The target was a putative glutamine amidotransferase from Thermoanaerobacterales.

Target sequence: MKPVIGLTSSYDYNKGYSYLKSGYYSAISNAGGVPVILPVTDDAEYPEDIVENIHGLLLTGGCDVDPALYGELPCRHLGMVSPERDRMEIRLVKLCIEKDIPILAICRGIQVLNVALGGTLYQDIPSQIDGAIMHEQGEIPTYYGIHSVRIDENSLLYKVIGNKNLIVNSFHHQSVKLVAPCLKAVAWSEDGVIEAVEGIGFKFVLGVQWHPERMWSKSPENFKIFKDFVGHI

Starting minibinder sequence: MMILKNYLIDEEGNVQFPELKIDEKRVKKLAKRVAEEYAKEGKPFVVKEVKTLEEAEEVLEKIKEEYKGKEVAVLIVLREE

Structure prediction before any mutation:
Amino acid sequence: MKPVIGLTSSYDYNKGYSYLKSGYYSAISNAGGVPVILPVTDDAEYPEDIVENIHGLLLTGGCDVDPALYGELPCRHLGMVSPERDRMEIRLVKLCIEKDIPILAICRGIQVLNVALGGTLYQDIPSQIDGAIMHEQGEIPTYYGIHSVRIDENSLLYKVIGNKNLIVNSFHHQSVKLVAPCLKAVAWSEDGVIEAVEGIGFKFVLGVQWHPERMWSKSPENFKIFKDFVGHI
Amino acid sequence: MMILKNYLIDEEGNVQFPELKIDEKRVKKLAKRVAEEYAKEGKPFVVKEVKTLEEAEEVLEKIKEEYKGKEVAVLIVLREE
Repeated sequence: MKPVIGLTSSYDYNKGYSYLKSGYYSAISNAGGVPVILPVTDDAEYPEDIVENIHGLLLTGGCDVDPALYGELPCRHLGMVSPERDRMEIRLVKLCIEKDIPILAICRGIQVLNVALGGTLYQDIPSQIDGAIMHEQGEIPTYYGIHSVRIDENSLLYKVIGNKNLIVNSFHHQSVKLVAPCLKAVAWSEDGVIEAVEGIGFKFVLGVQWHPERMWSKSPENFKIFKDFVGHI
Repeated sequence: MMILKNYLIDEEGNVQFPELKIDEKRVKKLAKRVAEEYAKEGKPFVVKEVKTLEEAEEVLEKIKEEYKGKEVAVLIVLREE
């Protein structure tokens, strides 16, 4: 039986629906998993019910994480926040960690993963990190890598990628600041921004700040991230 | 089942409070693995086992004072009744 992977989604408050770009679920399907898109809901029981029916969790990209969740007041650069999505995903992360269910986290996903486990974020890289390079490539095509990341040679990510350096895309203005105790930073951009974390002592917990779901069809290295995630189930 | 209270105390003394319910064997394994990673990096890490929530709060306050001005990761383990 193919593993069932729950994929978190975005919510459009104006239209009243959940949505998810195809790159996420296409990557999971091609990696040998069964993708299931999870709705954004404020049903307090839904996370507990769904975690019993998935073999892995993919935290997908999206809007900013509410700074209240890591004890901060919002800065003036804070973008859109999805309160129901934040609450649901925080609970999903905790449940998956408690049950040792594999987690892959992408972009917003690495940030939610870190916050759920007790870490913090920079709310805005350009205003909070001196000497920051560009992390928002705008209209540059999504498959195109714009900066390198250095990967810890002892990490799970290094075993997956097979190289201590990787050129990646970038579409974010927030990033991991203080890493949660049960996580370890394992990749950095040249300006020191944390680009990946992994779990300490879990079957599989990996977060990346870039968007491999927009690169994998042209990048074997980025596809290996999805293949290895599904393979650990 | 044991409750793992997972604190990160920053240099300003702010505390984050994720609470995880994990079986006893896994909690001990996680605490050991986290301690080993912090030791490799030379970073402060504290593990305490307590019997009550009141004890957990007392321990946390002592650690905040002892590590004032430093980042410290704290795992407090409490047995769920």

All structures and effects described here were computed, not measured by experiment.

## Variant 1: L20I and V34Q

The binder's L20, on its second strand, lay against target residues K94, I97, E98 and L117, while V34, on its first helix, met the target's C182 and I200. Under L20I and V34Q, the predicted interface became far weaker than in the starting design. No reliable binding arrangement emerged. Either the altered branching at 20 or the polar amide at 34 could have disturbed a nonpolar contact.

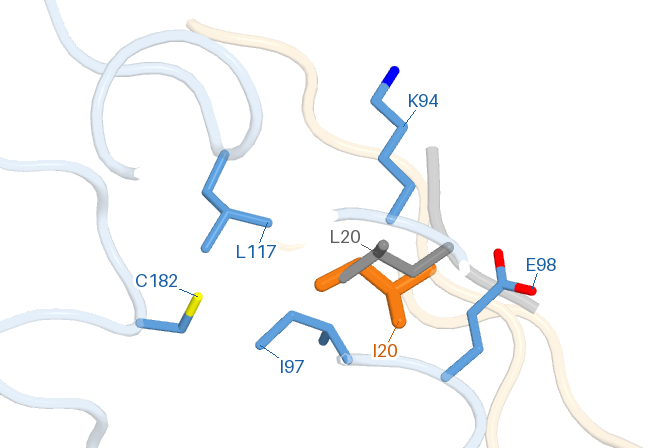
L20I beside target K94, I97, E98 and L117, with the old side chain gray, the new one orange and target residues blue. In every panel, a dashed line is a polar contact in that particular model; the description keeps to bonds found in a majority of the models.

## Variant 2: R26Q and A73G

R26, on the binder's first helix, hydrogen-bonded to the backbone of target I97 and E98 and rested against D100. A73, on the fourth strand, touched the target's P181. When R26Q and A73G were introduced, predicted binding weakened greatly, and the binder could not be placed with confidence. Glutamine lacks arginine's reach and charge, and glycine removes a methyl group and can loosen a strand, so either edit was a plausible cause.

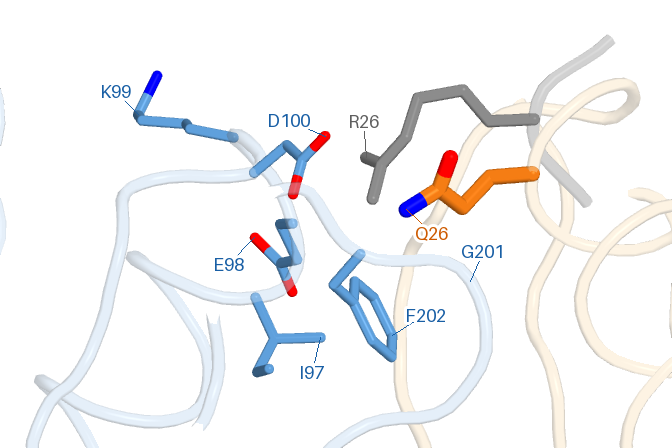
R26Q near target I97, E98 and D100.

## Variant 3: D10E and R26N

The binder's D10, on the first strand, only grazed target L178, whereas R26 held the backbone of target I97 and E98. With D10E and R26N in place, the target was predicted to be engaged far worse than by the best design so far. The binding geometry was uncertain. Since D10E kept its charge at a marginal contact, R26N was the likelier cause.

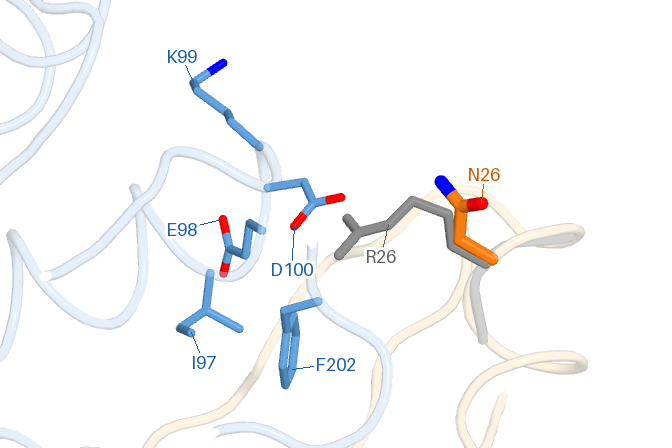
R26N laid onto the earlier design's pose, near target I97, E98 and D100.

## Variant 4: L30I and E37Q

On the binder's first helix, L30 sat against target G201 and F202, and E37 formed a salt bridge with target K184 while touching I200. The model output for L30I and E37Q was severely impaired binding, without a dependable complex. Glutamine cannot form that salt bridge, but its effect could not be separated from the change of shape at 30.

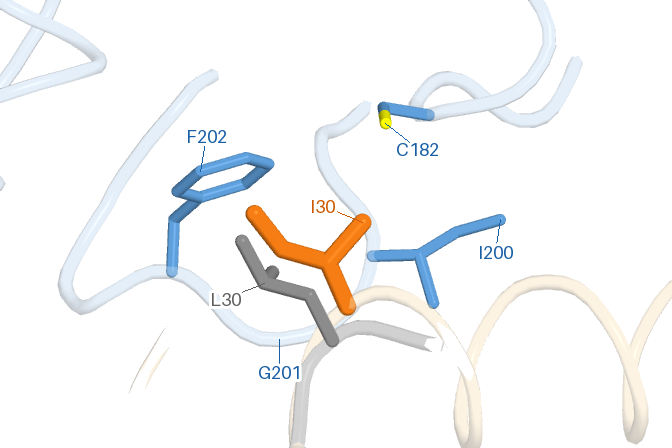
L30I near target I200, G201 and F202.

## Variant 5: R26N

R26N alone replaced the binder arginine that reached target I97, E98 and D100. Under this edit, the modelled interface became much weaker, and no trustworthy placement was found. R26N was therefore sufficient to account for the result of variant 3. Asparagine can donate hydrogen bonds, but was probably too short to deliver them to the target's backbone.

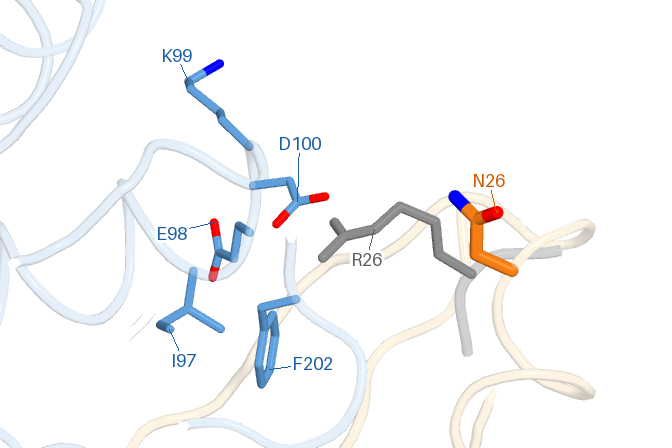
R26N overlaid on the earlier design's pose, beside target I97, E98 and D100.

## Variant 6: L20I

L20I alone changed the binder leucine nestled among target K94, I97, E98 and L117. Once it was introduced, predicted binding fell sharply, and the binder's position was unresolved. This edit could thus explain variant 1 without V34Q. Isoleucine matches leucine in size and hydrophobicity but branches nearer the backbone, which suggested that this site was selective for shape.

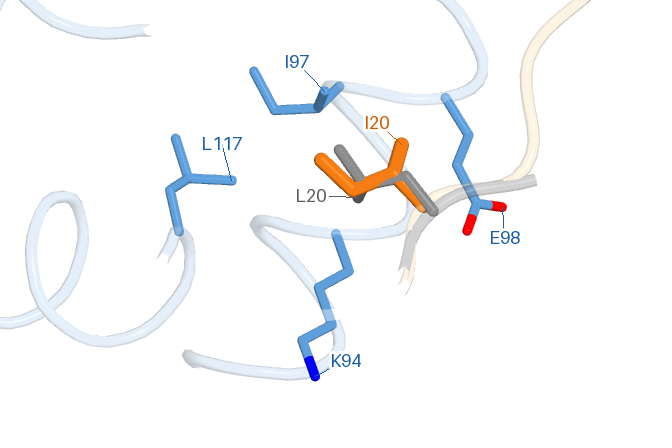
L20I among target K94, I97, E98 and L117.

## Variant 7: L20E

L20E put an acidic side chain where the binder's leucine had met target K94, I97, E98 and L117. With it in place, modelled engagement was far poorer than for the best design so far, and no credible complex formed. Any attraction to K94 was presumably outweighed by placing a charge beside the nonpolar I97 and L117 and the acidic E98.

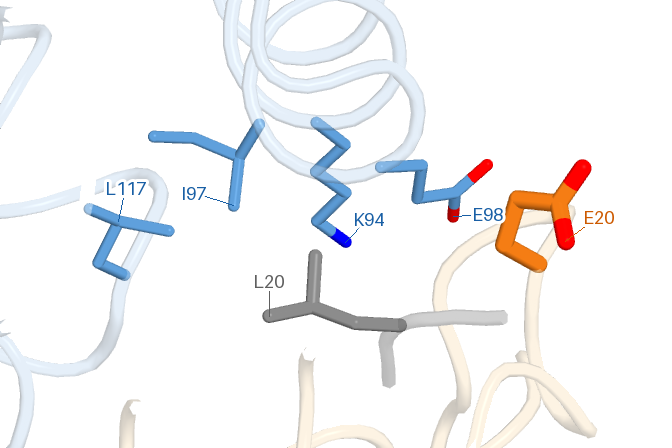
L20E laid onto the earlier design's pose, among target K94, I97, E98 and L117.

## Variant 8: R26W

R26W exchanged the binder's hydrogen-bond donor to target I97 and E98 for a large aromatic residue. The model indicated greatly impaired binding, with no well-defined docking. Bulk apparently could not substitute for arginine's flexible reach and charged tip.

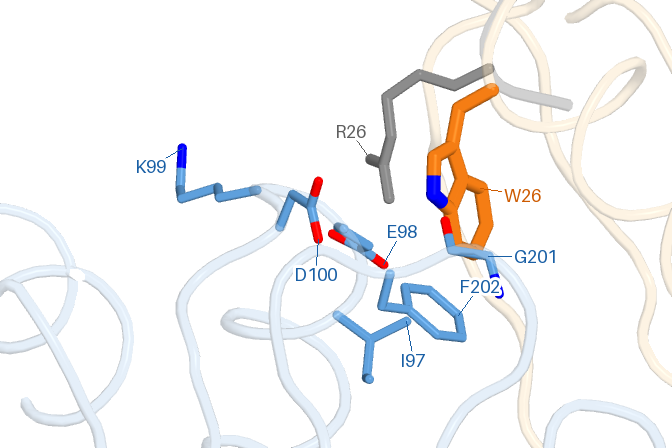
R26W superposed on the earlier design's pose, near target I97, E98, D100 and F202.

## Variant 9: N6V and R26T

N6, on the binder's first strand, hydrogen-bonded to the backbone of target L117 and touched P181, while R26 bonded to the target's I97 and E98. Under N6V and R26T, the computed interface became far weaker, and its geometry was unreliable. Valine cannot make a side-chain hydrogen bond, but the earlier edits at 26 suggested that the short threonine was enough to explain the loss.

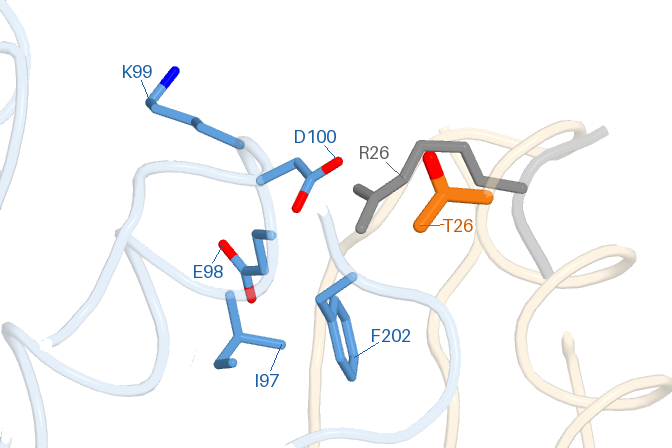
R26T near target I97, E98 and D100.

## Variant 10: I22M and L30I

The binder's I22, on the second strand, leaned on target E98, and L30 covered target G201 and F202. When I22M and L30I were introduced, predicted binding improved, and this variant became the best design so far.

M22 kept the E98 contact, I30 lay against F202, and the binder's R26 gained a salt bridge with target D100. The edits flank R26 and may have helped position it, though neither could be credited alone. The tolerance of I30 here also pointed to E37Q as the likelier problem in variant 4.

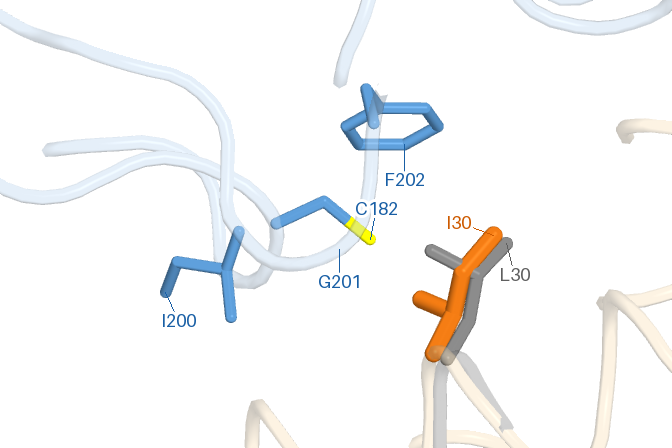
L30I beside target I200, G201 and F202.

## Variant 11: L75F

L75, on the binder's fourth strand, made only faint contact with target P181. With L75F in place, the target was predicted to be engaged better than by the best design so far, and the edit was carried forward. F75 now packed against P181. Aromatic rings associate well with proline, and the larger side chain probably closed a gap left by leucine.

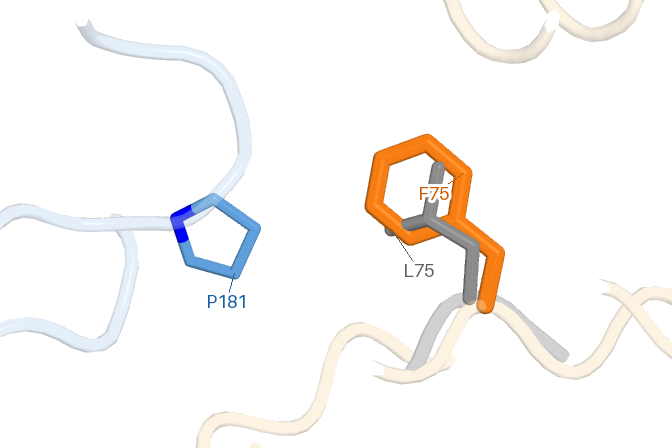
L75F next to target P181.

## Variant 12: L20I and R33I

The binder's L20 still occupied the patch formed by target K94, I97, E98 and L117, while R33, on the first helix, brushed target I200 and G201. The model output for L20I and R33I was strongly impaired binding.

I20 left K94 and only skimmed the rest of the patch, supporting the inference that leucine's shape mattered. I33 did settle against I200, but the binder's I30, V34 and E37 lost their packing with target G201, C182 and I200, respectively. Neither edit was kept.

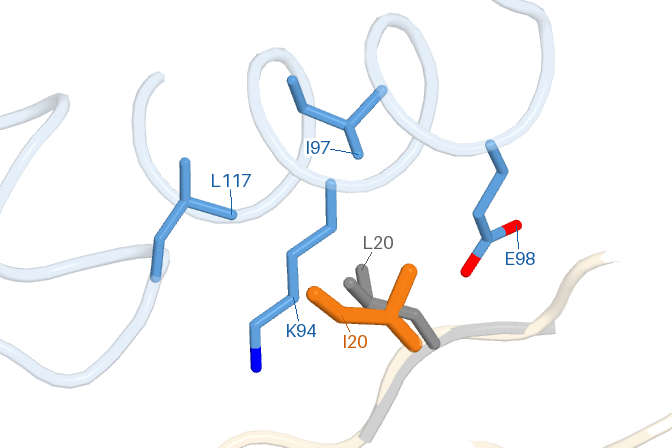
L20I with target K94, I97, E98 and L117.

## Variant 13: K29Q and E37A

K29, on the binder's first helix, lightly touched target G201, and E37 lay against target K184 and I200, forming a salt bridge with the lysine. Under K29Q and E37A, the predicted interface became weaker than in the best design so far.

Q29 made no lasting contact, and A37 scarcely reached I200. The binder's R33 gained contact with G201, but V34 parted from target P181. Loss of the salt bridge was the likeliest cause, consistent with variant 4, although neither variant isolated it.

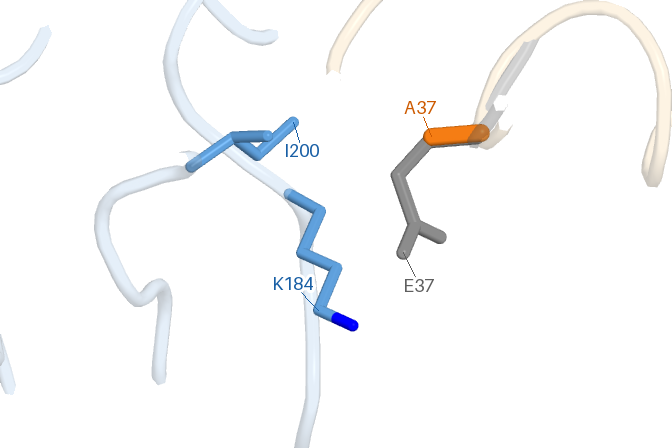
E37A near target K184 and I200.

## Variant 14: I30N and R33V

The binder's I30 rested on target G201 and F202, and R33 lay at the fringe of target I200 and G201. When I30N and R33V were introduced, predicted binding weakened greatly, leaving no convincing arrangement of the two chains. A polar asparagine probably suited the surface of F202 less well than leucine or isoleucine, but R33V may also have contributed.

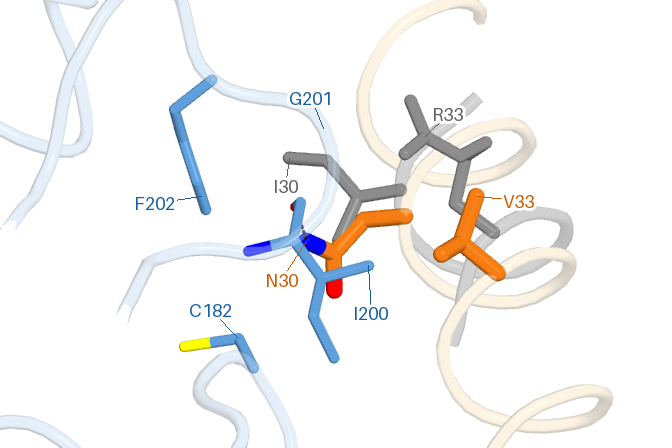
I30N and R33V near target I200, G201 and F202.

## Variant 15: N6S and P18V

The binder's N6 bonded to the backbone of target L117 and touched P181, while P18, on the second strand, lay against target L117 and G118. With N6S and P18V in place, modelled engagement was far better than for the best design so far, and both edits were carried forward.

S6 lost the hydrogen bond and only grazed L117 and P181, so that bond was dispensable here. V18 met target K94 and L117. Elsewhere, the binder's K29 gained contact with target G201, and V34 left C182. Valine favors strands more than proline does and may have steadied the segment bearing L20, but the edits were not separated, and the contacts alone did not explain so large a gain.

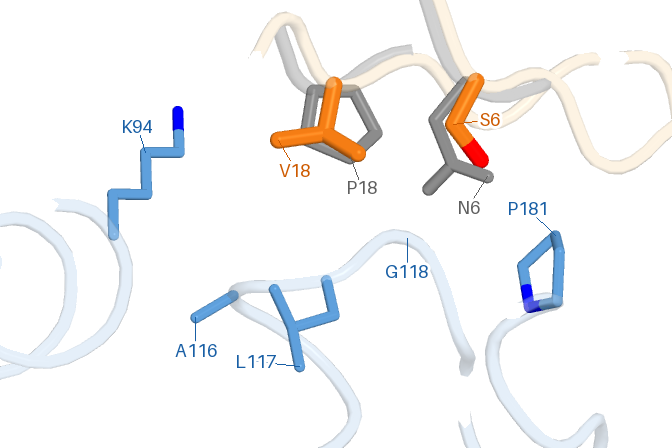
P18V and N6S near target K94, L117, G118 and P181.

## Variant 16: K21R and V34W

K21, on the binder's second strand, hydrogen-bonded through its backbone to target E98, and V34 sat against target P181 and I200. The model output for K21R and V34W was impaired binding, and neither edit was kept.

R21 preserved the backbone bond. W34 met C182 and I200 in place of P181 and I200, and hydrogen-bonded to the I200 backbone. The binder's M22 regained contact with E98, while K29 lost G201. These contacts did not clearly explain the decline, though the bulky tryptophan may have displaced the helix.

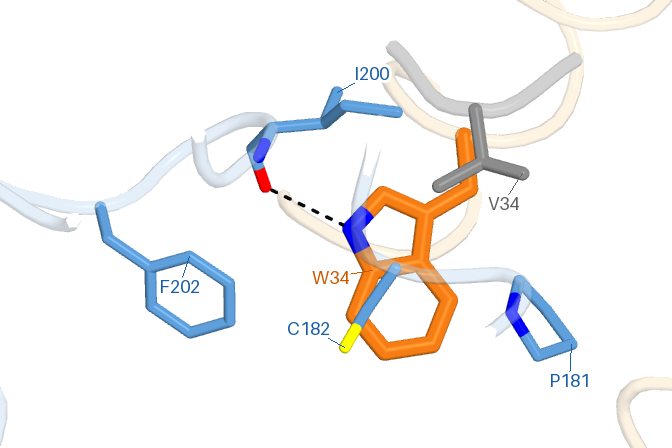
V34W among target P181, C182, I200 and F202.

## The resulting design

The best design overall was variant 15, which carried N6S, P18V, I22M, L30I and L75F. Its interface was modelled with confidence, and its predicted binding was far better than that of the starting design.

Final sequence: MMILKSYLIDEEGNVQFVELKMDEKRVKKIAKRVAEEYAKEGKPFVVKEVKTLEEAEEVLEKIKEEYKGKEVAVFIVLREE

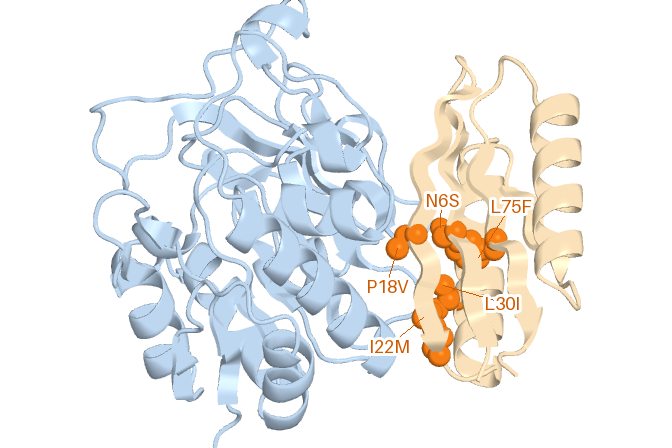
The final complex, with the target pale blue, the binder pale orange and side chains that differ from the start as orange spheres.

The predictions most clearly favored leucine at binder position 20, fitted against target K94, I97, E98 and L117, and arginine at 26, bonded to the backbone of I97 and E98 and paired with D100. An aromatic ring at 75 was favored against target P181. Evidence from paired edits supported an aliphatic residue at 30 against target G201 and F202, a compact nonpolar one at 34 against P181 and I200, and glutamate at 37 for K184. Serine at 6 with valine at 18, and methionine at 22 with isoleucine at 30, were favored as pairs. The binder's L8, against target L178 and P181, and Q16, bonded to the backbone of target Y70, also carried the interface but were never varied.

The predictions argued against isoleucine or glutamate at 20 and against every replacement tried at 26. Less certainly, they disfavored a polar residue at 30, tryptophan at 34 and removal of the charge at 37.